Designing a minibinder against a Halieaceae metal-binding protein

The target was a metal-binding protein from Halieaceae, or possibly one domain of it. The site considered here comprised a hydrophobic helix near the N-terminus, a short helix bearing two phenylalanines, and neighbouring strands and loops.

Target sequence: MKMRAHTLAILIGLLLAPRVMASDSQEITLMKVYKSETCGCCLHWMAHLEEHQISSEGVHPQNLASFKEAFGIAPQFQSCHTGVIDDRFVFEGHVPAKHIKQFLESPPSGAIGLSVPGMPVGSPGMEIGDRFDPYTVVQLNADGTTQPFAQISTPSDQF

Starting binder, a helical protein of 65 residues: QEDDEDAETIMRALAYRVKLFMKRNDDPEEIEKYIRMLIRKFSRFSGEDPPEAYEEFKKMLEKLR

Co-folded model of the target and the binder:
């Protein structure tokens, strides 16, 4: 009769395990998006990330400007939002998911993240009709220097 | 001043930045100056149960000396 109690315990474990495993899904590529509560283009950028398997959530700091300063994002490289992964890497502005993935796969030595300064028309989350402003995805380095990471000349370069 | 939650997020990111400086063999005197600035900036966390990231600043300073 001891085998019946053992079998019942196994079945109970199996029924609970699938729900627990689903609850404990890995969140390796969660982008925390520091933004104002009313930023519409930030939400569209977040939708672009989700379409490309980068989960995101909005965070509304008391002082967004101070947050950017603490990360060492110089004013000329700032945008409407600051994305952060793993409390380590920053993605400032409308950075294409393609380049976020390239950066994360093999982070350049000394790099802290990427920036798309301003809000170039046609960047992910800034699509306005057929207009497209070419832009540079800029690498931000821990020593305060920057360098080009990718040149975006046409919409197809973002994919 | 930022909320404690925001400040701890910032401290973790800055601790990572210091590690990048040290890995690149950057000027040790400039790294020390930077770490001392961070310790001073976040000194409100210097109590009996400091956040791990604040303690990391102090540990990294000791490694340079």
């Amino acid at each position: 009769m001891k085998m019946r109690a053992h079998t019942l315990a196994i079945l109970i474990g199996l029924l609970l395990a699938p729900r627990v495993m689903a609850s404990d899904s890995q969140e390796i590529t969660l982008m925390k998006v520091y933004k104002s509560e009313t930023c519409g283009c930030c939400l569209h950028w977040m939708a672009h990330l989700e379409e490309h398997q980068i989960s995101s959530e909005g965070v509304h700091p008391q002082n967004l400007a101070s947050f950017k300063e603490a990360f060492g994002i110089a004013p000329q490289f700032q945008s409407c939002h600051t994305g952060v992964i793993d409390d380590r890497f920053v993605f400032e502005g409308h950075v294409p998911a393609k380049h976020i993935k390239q950066f994360l796969e093999s982070p350049p030595s000394g790099a802290i993240g990427l920036s798309v300064p301003g809000m170039p028309v046609g960047s992910p989350g800034m699509e306005i009709g057929d207009r497209f402003d070419p832009y540079t995805v800029v690498q931000l380095n821990a020593d305060g220097t920057t360098q080009p990471f990718a040149q975006i000349s046409t919409p197809s370069d973002q994919f | 001043q930022e909320d404690d939650e925001d400040a701890e997020t910032i401290m973790r990111a800055l601790a990572y930045r210091v590690k990048l400086f040290m890995k690149r063999n950057d000027d040790p005197e400039e790294i020390e100056k930077y770490i001392r600035m961070l310790i001073r900036k976040f000194s409100r966390f210097s109590g009996e149960d400091p956040p791990e990231a604040y303690e990391e600043f102090k540990k990294m300073l000791e490694k340079l000396r």

All structures and outcomes were computed rather than measured, so any effect on binding is a prediction that may be mistaken. Each trial made substitutions in the incumbent, the best design so far, and was compared with it. The starting binder could not be placed reliably on the target, so its contacts were unknown.

Trial 1 changed R to S at position 17, in the binder's first helix. The variant ranked lower and was dropped. Its placement was also uncertain, leaving no contacts to explain the result.

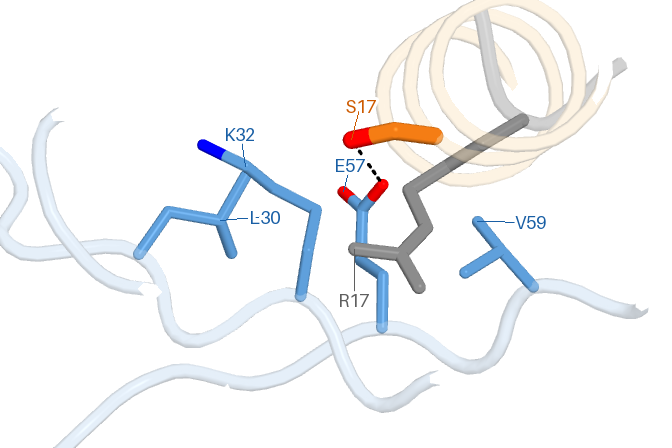
R to S at 17, with the old binder overlaid on the new pose near target L30, K32, E57 and V59; old side chains are gray, new ones orange and target residues blue. Throughout, dashed lines are the polar contacts of just the one model drawn; the text counts only contacts that most of the models share.

Trial 2 substituted F to R at position 21, a turn further along. This ranked lower. An aromatic ring had given way to a positive charge, but without a dependable pose the cause stayed unclear.

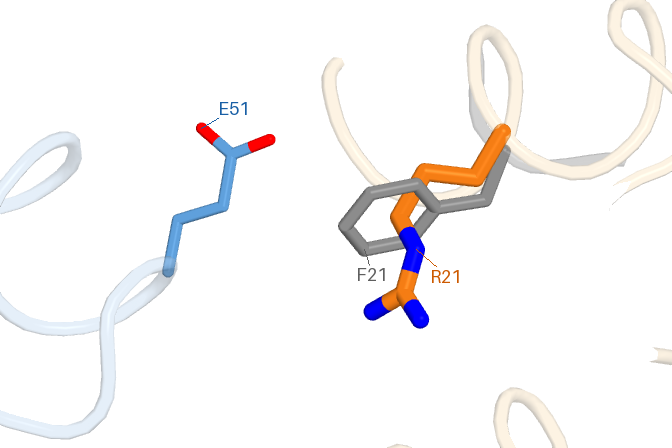
F to R at 21, overlaid near target E51.

Trial 3 combined R to H at position 12 with R to F at position 17, removing two charges from the first helix. The pair ranked below the incumbent and remained without a settled position on the target.

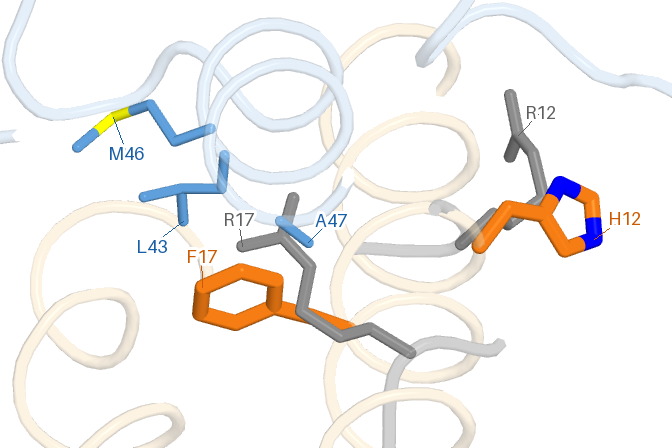
R to F at 17 and R to H at 12, overlaid near target L43, M46 and A47.

Trial 4 made the helix more acidic, with Y to D at position 16 and R to H at position 17. The ranking fell, and again there was no trustworthy interface to interpret.

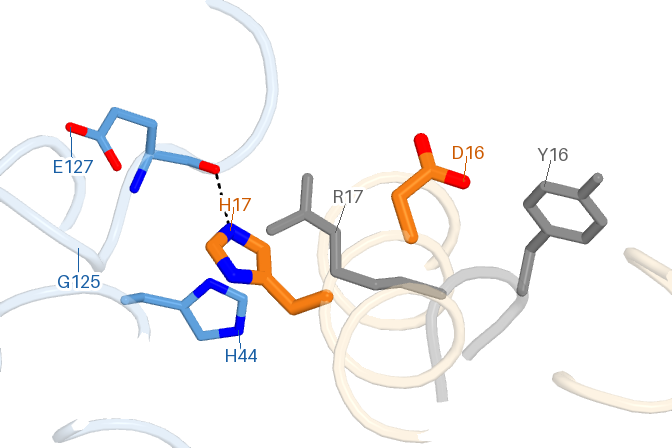
R to H at 17 and Y to D at 16, overlaid near target H44, G125 and E127.

Trial 5 tested R to L at position 17. It ranked lower, with its pose unresolved. Neither a small polar residue nor a hydrophobic one had helped here on its own.

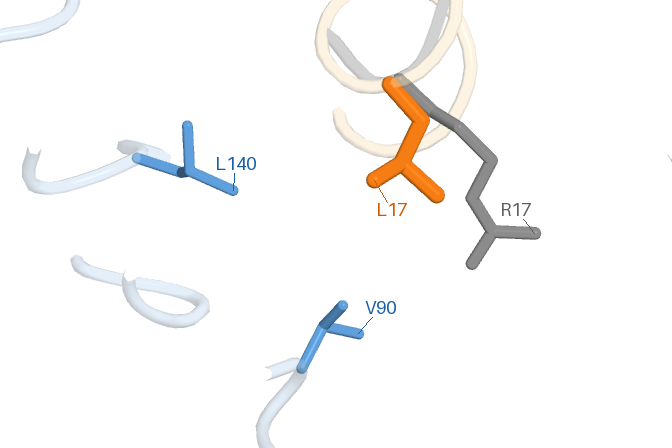
R to L at 17, overlaid near target V90 and L140.

Trial 6 changed A to V at position 13, in the middle of the first helix. It ranked higher and became the incumbent. A credible pose appeared, with V13 against target F71 and D87 and a hydrogen bond joining its backbone to that of D87. Valine's extra methyl groups probably filled space beside the aromatic ring that alanine could not reach.

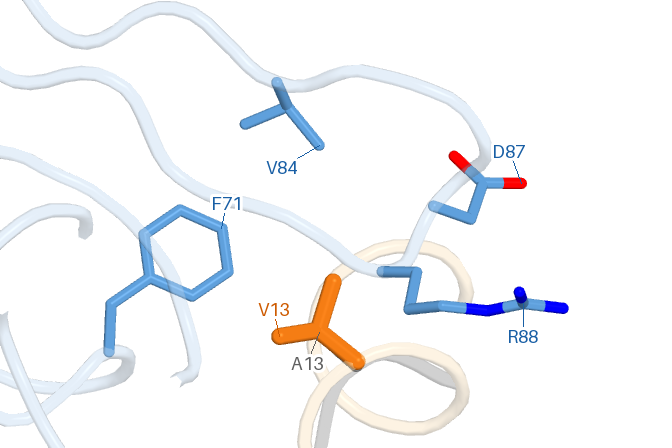
A to V at 13, with target F71, V84, D87 and R88.

Trial 7 paired R to Q at position 17 with K to R at position 41, in the second helix. R17 had hydrogen-bonded to the backbone of target F71 and touched I112 and A142, while K41 had no stable partner. The variant ranked far higher, and both substitutions were kept. Q17 retained the hydrogen bond and the I112 contact, and R41 met target A70. Binder Y34 now touched target A142 and bonded to its backbone, as binder L20 moved from A142 to I112. The shorter, neutral glutamine may have let the second helix settle in, though neither substitution was tested alone.

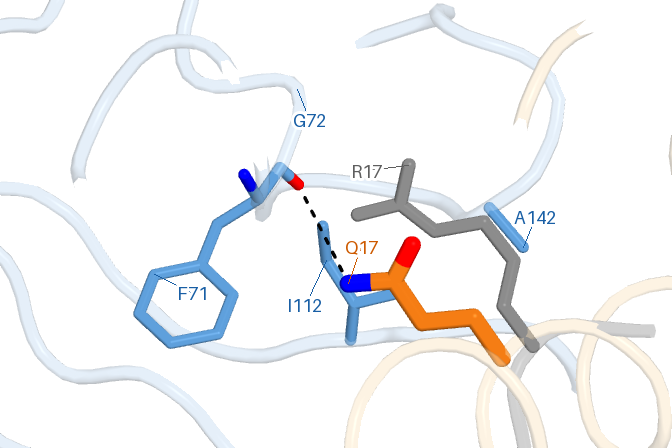
R to Q at 17, with target F71, G72, I112 and A142.

Trial 8 made F to N at position 21 and Y to F at position 34. F21 had rested against target A142 and D143, and binder Y34 had touched and hydrogen-bonded to A142. The design ranked far lower and lost its defined pose. Removing a ring and a hydroxyl probably weakened two holds on the same loop, and either could have mattered.

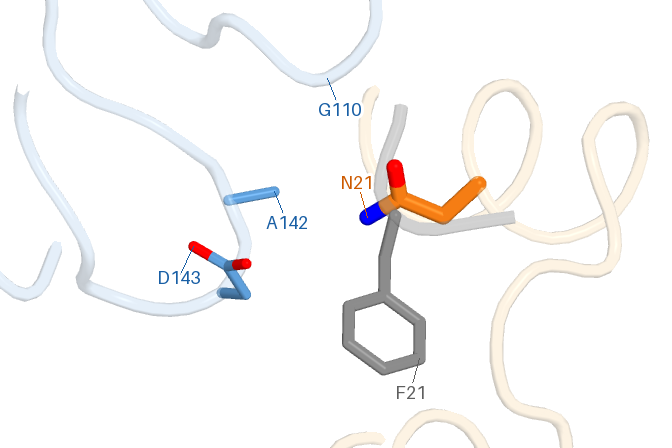
F to N at 21, with target G110, A142 and D143.

Trial 9 changed R to K at position 12, where arginine lay against target D87 in a salt bridge. The ranking was essentially unchanged, so the incumbent stayed. Lysine made the same contacts, suggesting that either positive side chain would serve.

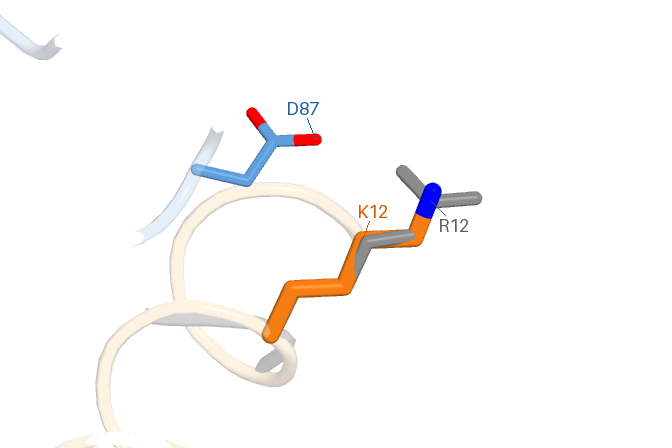
R to K at 12, with target D87.

Trial 10 substituted I to K at position 10. The isoleucine had nestled against target F67, A70 and F71. This variant ranked far lower. Lysine still reached both rings but lost A70, and binder F45 lost target F67. A charge was probably costly in this hydrophobic patch, where it would have to shed water with no acidic partner.

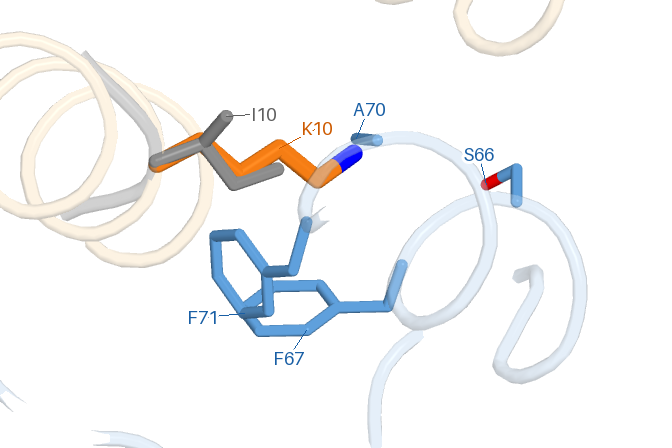
I to K at 10, with target S66, F67, A70 and F71.

Trial 11 brought Y to F at position 16 and R to K at position 24. Y16 had leaned on target R88 and F89, while R24 had touched G110 and hydrogen-bonded to the backbone of S109. The variant ranked level with the incumbent and was not kept. F16 preserved the tyrosine's contacts. K24 touched S109 without the hydrogen bond, but binder R41 gained one to the backbone of target F71, perhaps offsetting the loss.

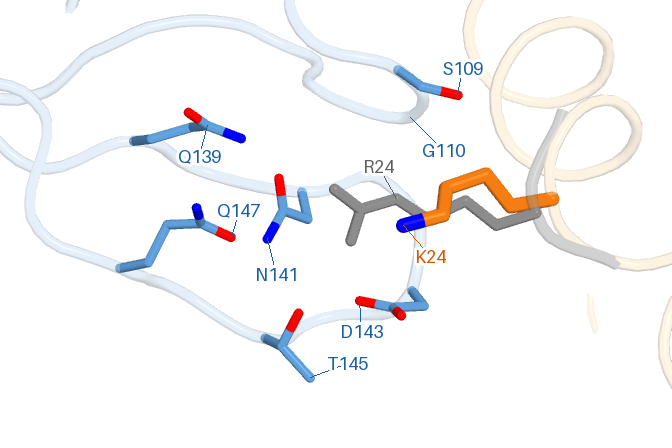
R to K at 24, with target S109, G110, Q139, N141, D143, T145 and Q147.

Trial 12 changed D to T at position 6, T to N at position 9, R to M at position 12 and F to R at position 45. On the target, D6 had touched F67, T9 had grazed K32, Y34 and D87, R12 had paired with D87, and F45 had covered S66 and F67. The ranking dropped steeply, and the binder could no longer be placed with confidence. Losing the salt bridge and putting a charge beside F67 were both plausible causes.

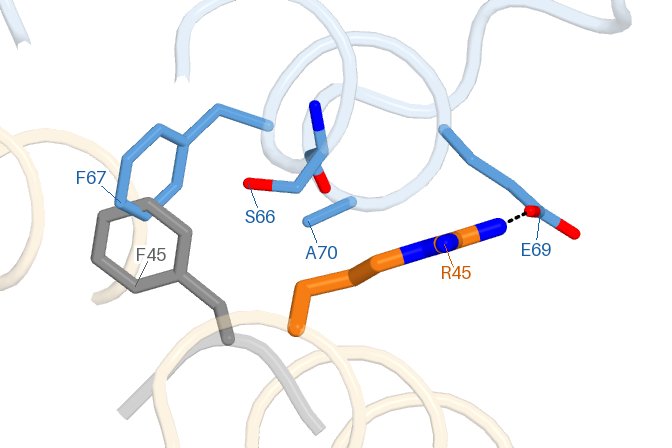
F to R at 45, with target S66, F67, E69 and A70.

Trial 13 combined A to I at position 7, L to A at position 20 and K to E at position 23. A7 had no lasting target contact, L20 had touched target F89, G110 and I112, and K23 had brushed S109 and G110. The variant ranked higher and took over as incumbent. I7 stayed off the interface, A20 touched only G110, and E23 hydrogen-bonded to the G110 backbone. Binder T9 gained target D87, while binder Y16 lost target F89. Less bulk at 20 may have helped the glutamate approach the loop, but the contributions could not be separated.

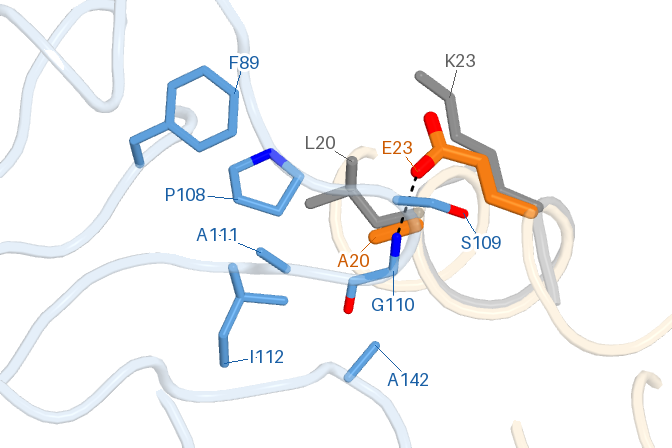
L to A at 20 and K to E at 23, with target F89, P108 to I112, and A142.

Trial 14 made I to M at position 10, R to K at position 12, Y to K at position 54 and K to L at position 58. I10 had contacted target F67, A70 and F71, and R12 had paired with D87. The other two, in the third helix, had no steady partners. This design ranked higher, and all four substitutions were carried forward. In a shifted pose, M10 and K12 kept their predecessors' contacts, K54 hydrogen-bonded to the backbone of target M3, and L58 met target L11. Binder E5 formed a salt bridge with target K32, and binder R41 traded contacts with target E69 and G72 for a bond to the A70 backbone. Engaging the third helix may have helped, whereas lysine at 12 had earlier been neutral alone.

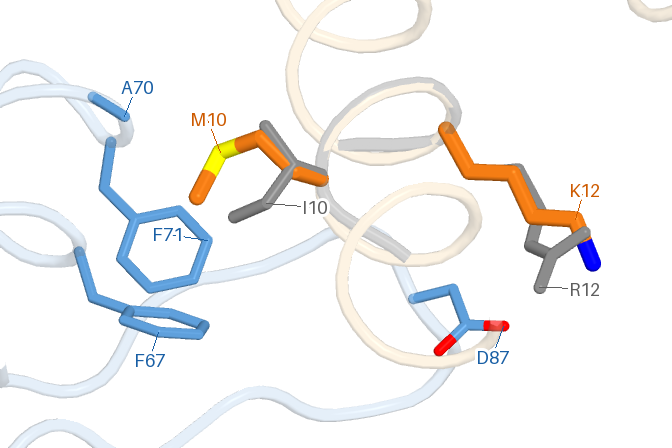
I to M at 10 and R to K at 12, overlaid near target F67, A70, F71 and D87.

Trial 15 changed D to E at position 6, V to S at position 13, Y to P at position 16 and A to Y at position 20. On the target, D6 had touched F67, V13 had met F71, D87 and R88, Y16 had met R88, and A20 had met G110. The result ranked far lower, with no reliable pose. Proline could have broken the helix, serine removed hydrophobic surface, and tyrosine may have crowded the loop.

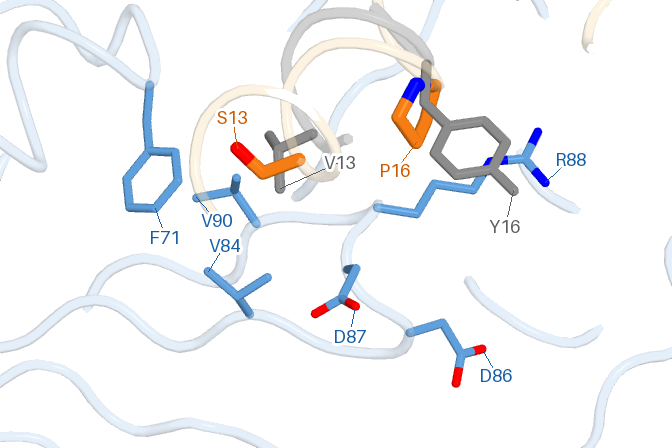
V to S at 13 and Y to P at 16, overlaid on the earlier pose near target F71, V84, D86, D87, R88 and V90.

Trial 16 tested T to I at position 9, Y to H at position 34 and L to Q at position 61. T9 had hydrogen-bonded to target K32 and D87, binder Y34 had touched and bonded to A142, and L61 had rested on L11. The variant ranked lower. The pose moved, with I9 merely touching target K32, H34 keeping only its hydrogen bond, and Q61 leaving L11. New contacts from binder D6 to target Y34 and from binder Y16 to target F89 apparently did not repay those losses.

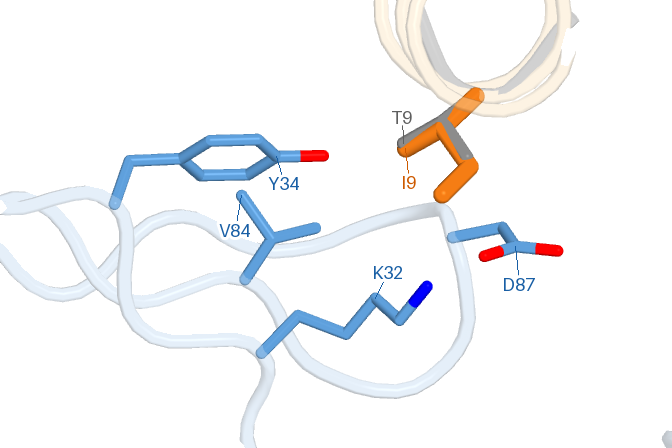
T to I at 9, overlaid near target K32, Y34, V84 and D87.

Trial 17 substituted E to A at position 32, where the binder's glutamate had lain against target L8 and I12. The ranking held steady, and the incumbent remained. Alanine made no lasting contact, so the meeting of an acidic residue with these hydrophobic ones had probably contributed little.

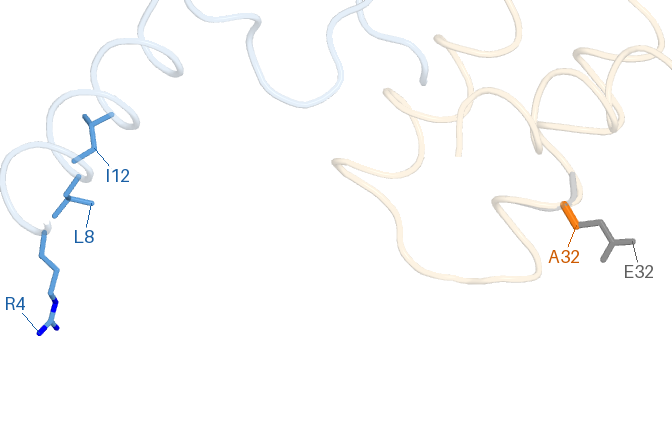
E to A at 32, with target R4, L8 and I12.

Trial 18 paired Y to F at position 16 with R to L at position 65. Y16 had touched target R88, and the terminal R65 had touched L14 and L15 while sitting near the similarly charged R19. The variant ranked neither clearly higher nor lower and was not adopted. Both new residues kept the packing contacts. The tyrosine hydroxyl again seemed dispensable, and removing the possible repulsion brought no evident gain.

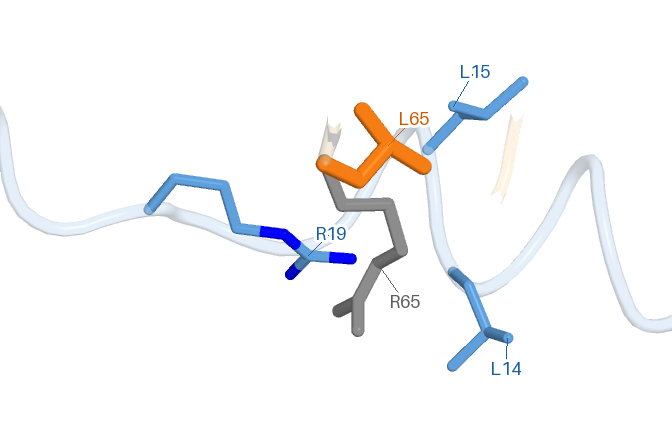
R to L at 65, with target L14, L15 and R19.

The best design overall came from trial 14 and carried the substitutions of trials 6, 7, 13 and 14. It ranked far higher than the start and had a confidently predicted interface.

Final sequence: QEDDEDIETMMKVLAYQVKAFMERNDDPEEIEKYIRMLIRRFSRFSGEDPPEAKEEFLKMLEKLR

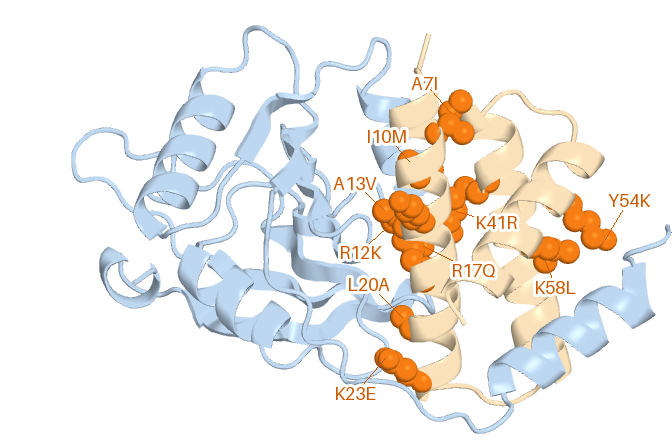
The final complex, with the target pale blue, the binder pale orange and side chains that differ from the start as orange spheres.

The predictions favored a hydrophobic centre over target F67, A70 and F71, supplied by valine at binder position 13, isoleucine or methionine at 10, and phenylalanine at 45. Beside it, they favored a positive residue at 12 for target D87, a hydrogen-bonding threonine at 9, and either tyrosine or phenylalanine at 16 against target R88.

Exposed target backbone was met by polar binder side chains: Q17 at F71, R41 at A70, E23 at G110 and Y34 at A142. The favored design also had a small residue at binder position 20, a ring at 21, and leucines at 58 and 61 against target L11, although most of these choices were tested only in combination. Positions 32 and 65 appeared tolerant. The predictions argued most directly against lysine at 10 and, less specifically, against arginine at 45, proline within the first helix, and losing the ring at 21 together with the hydroxyl at 34.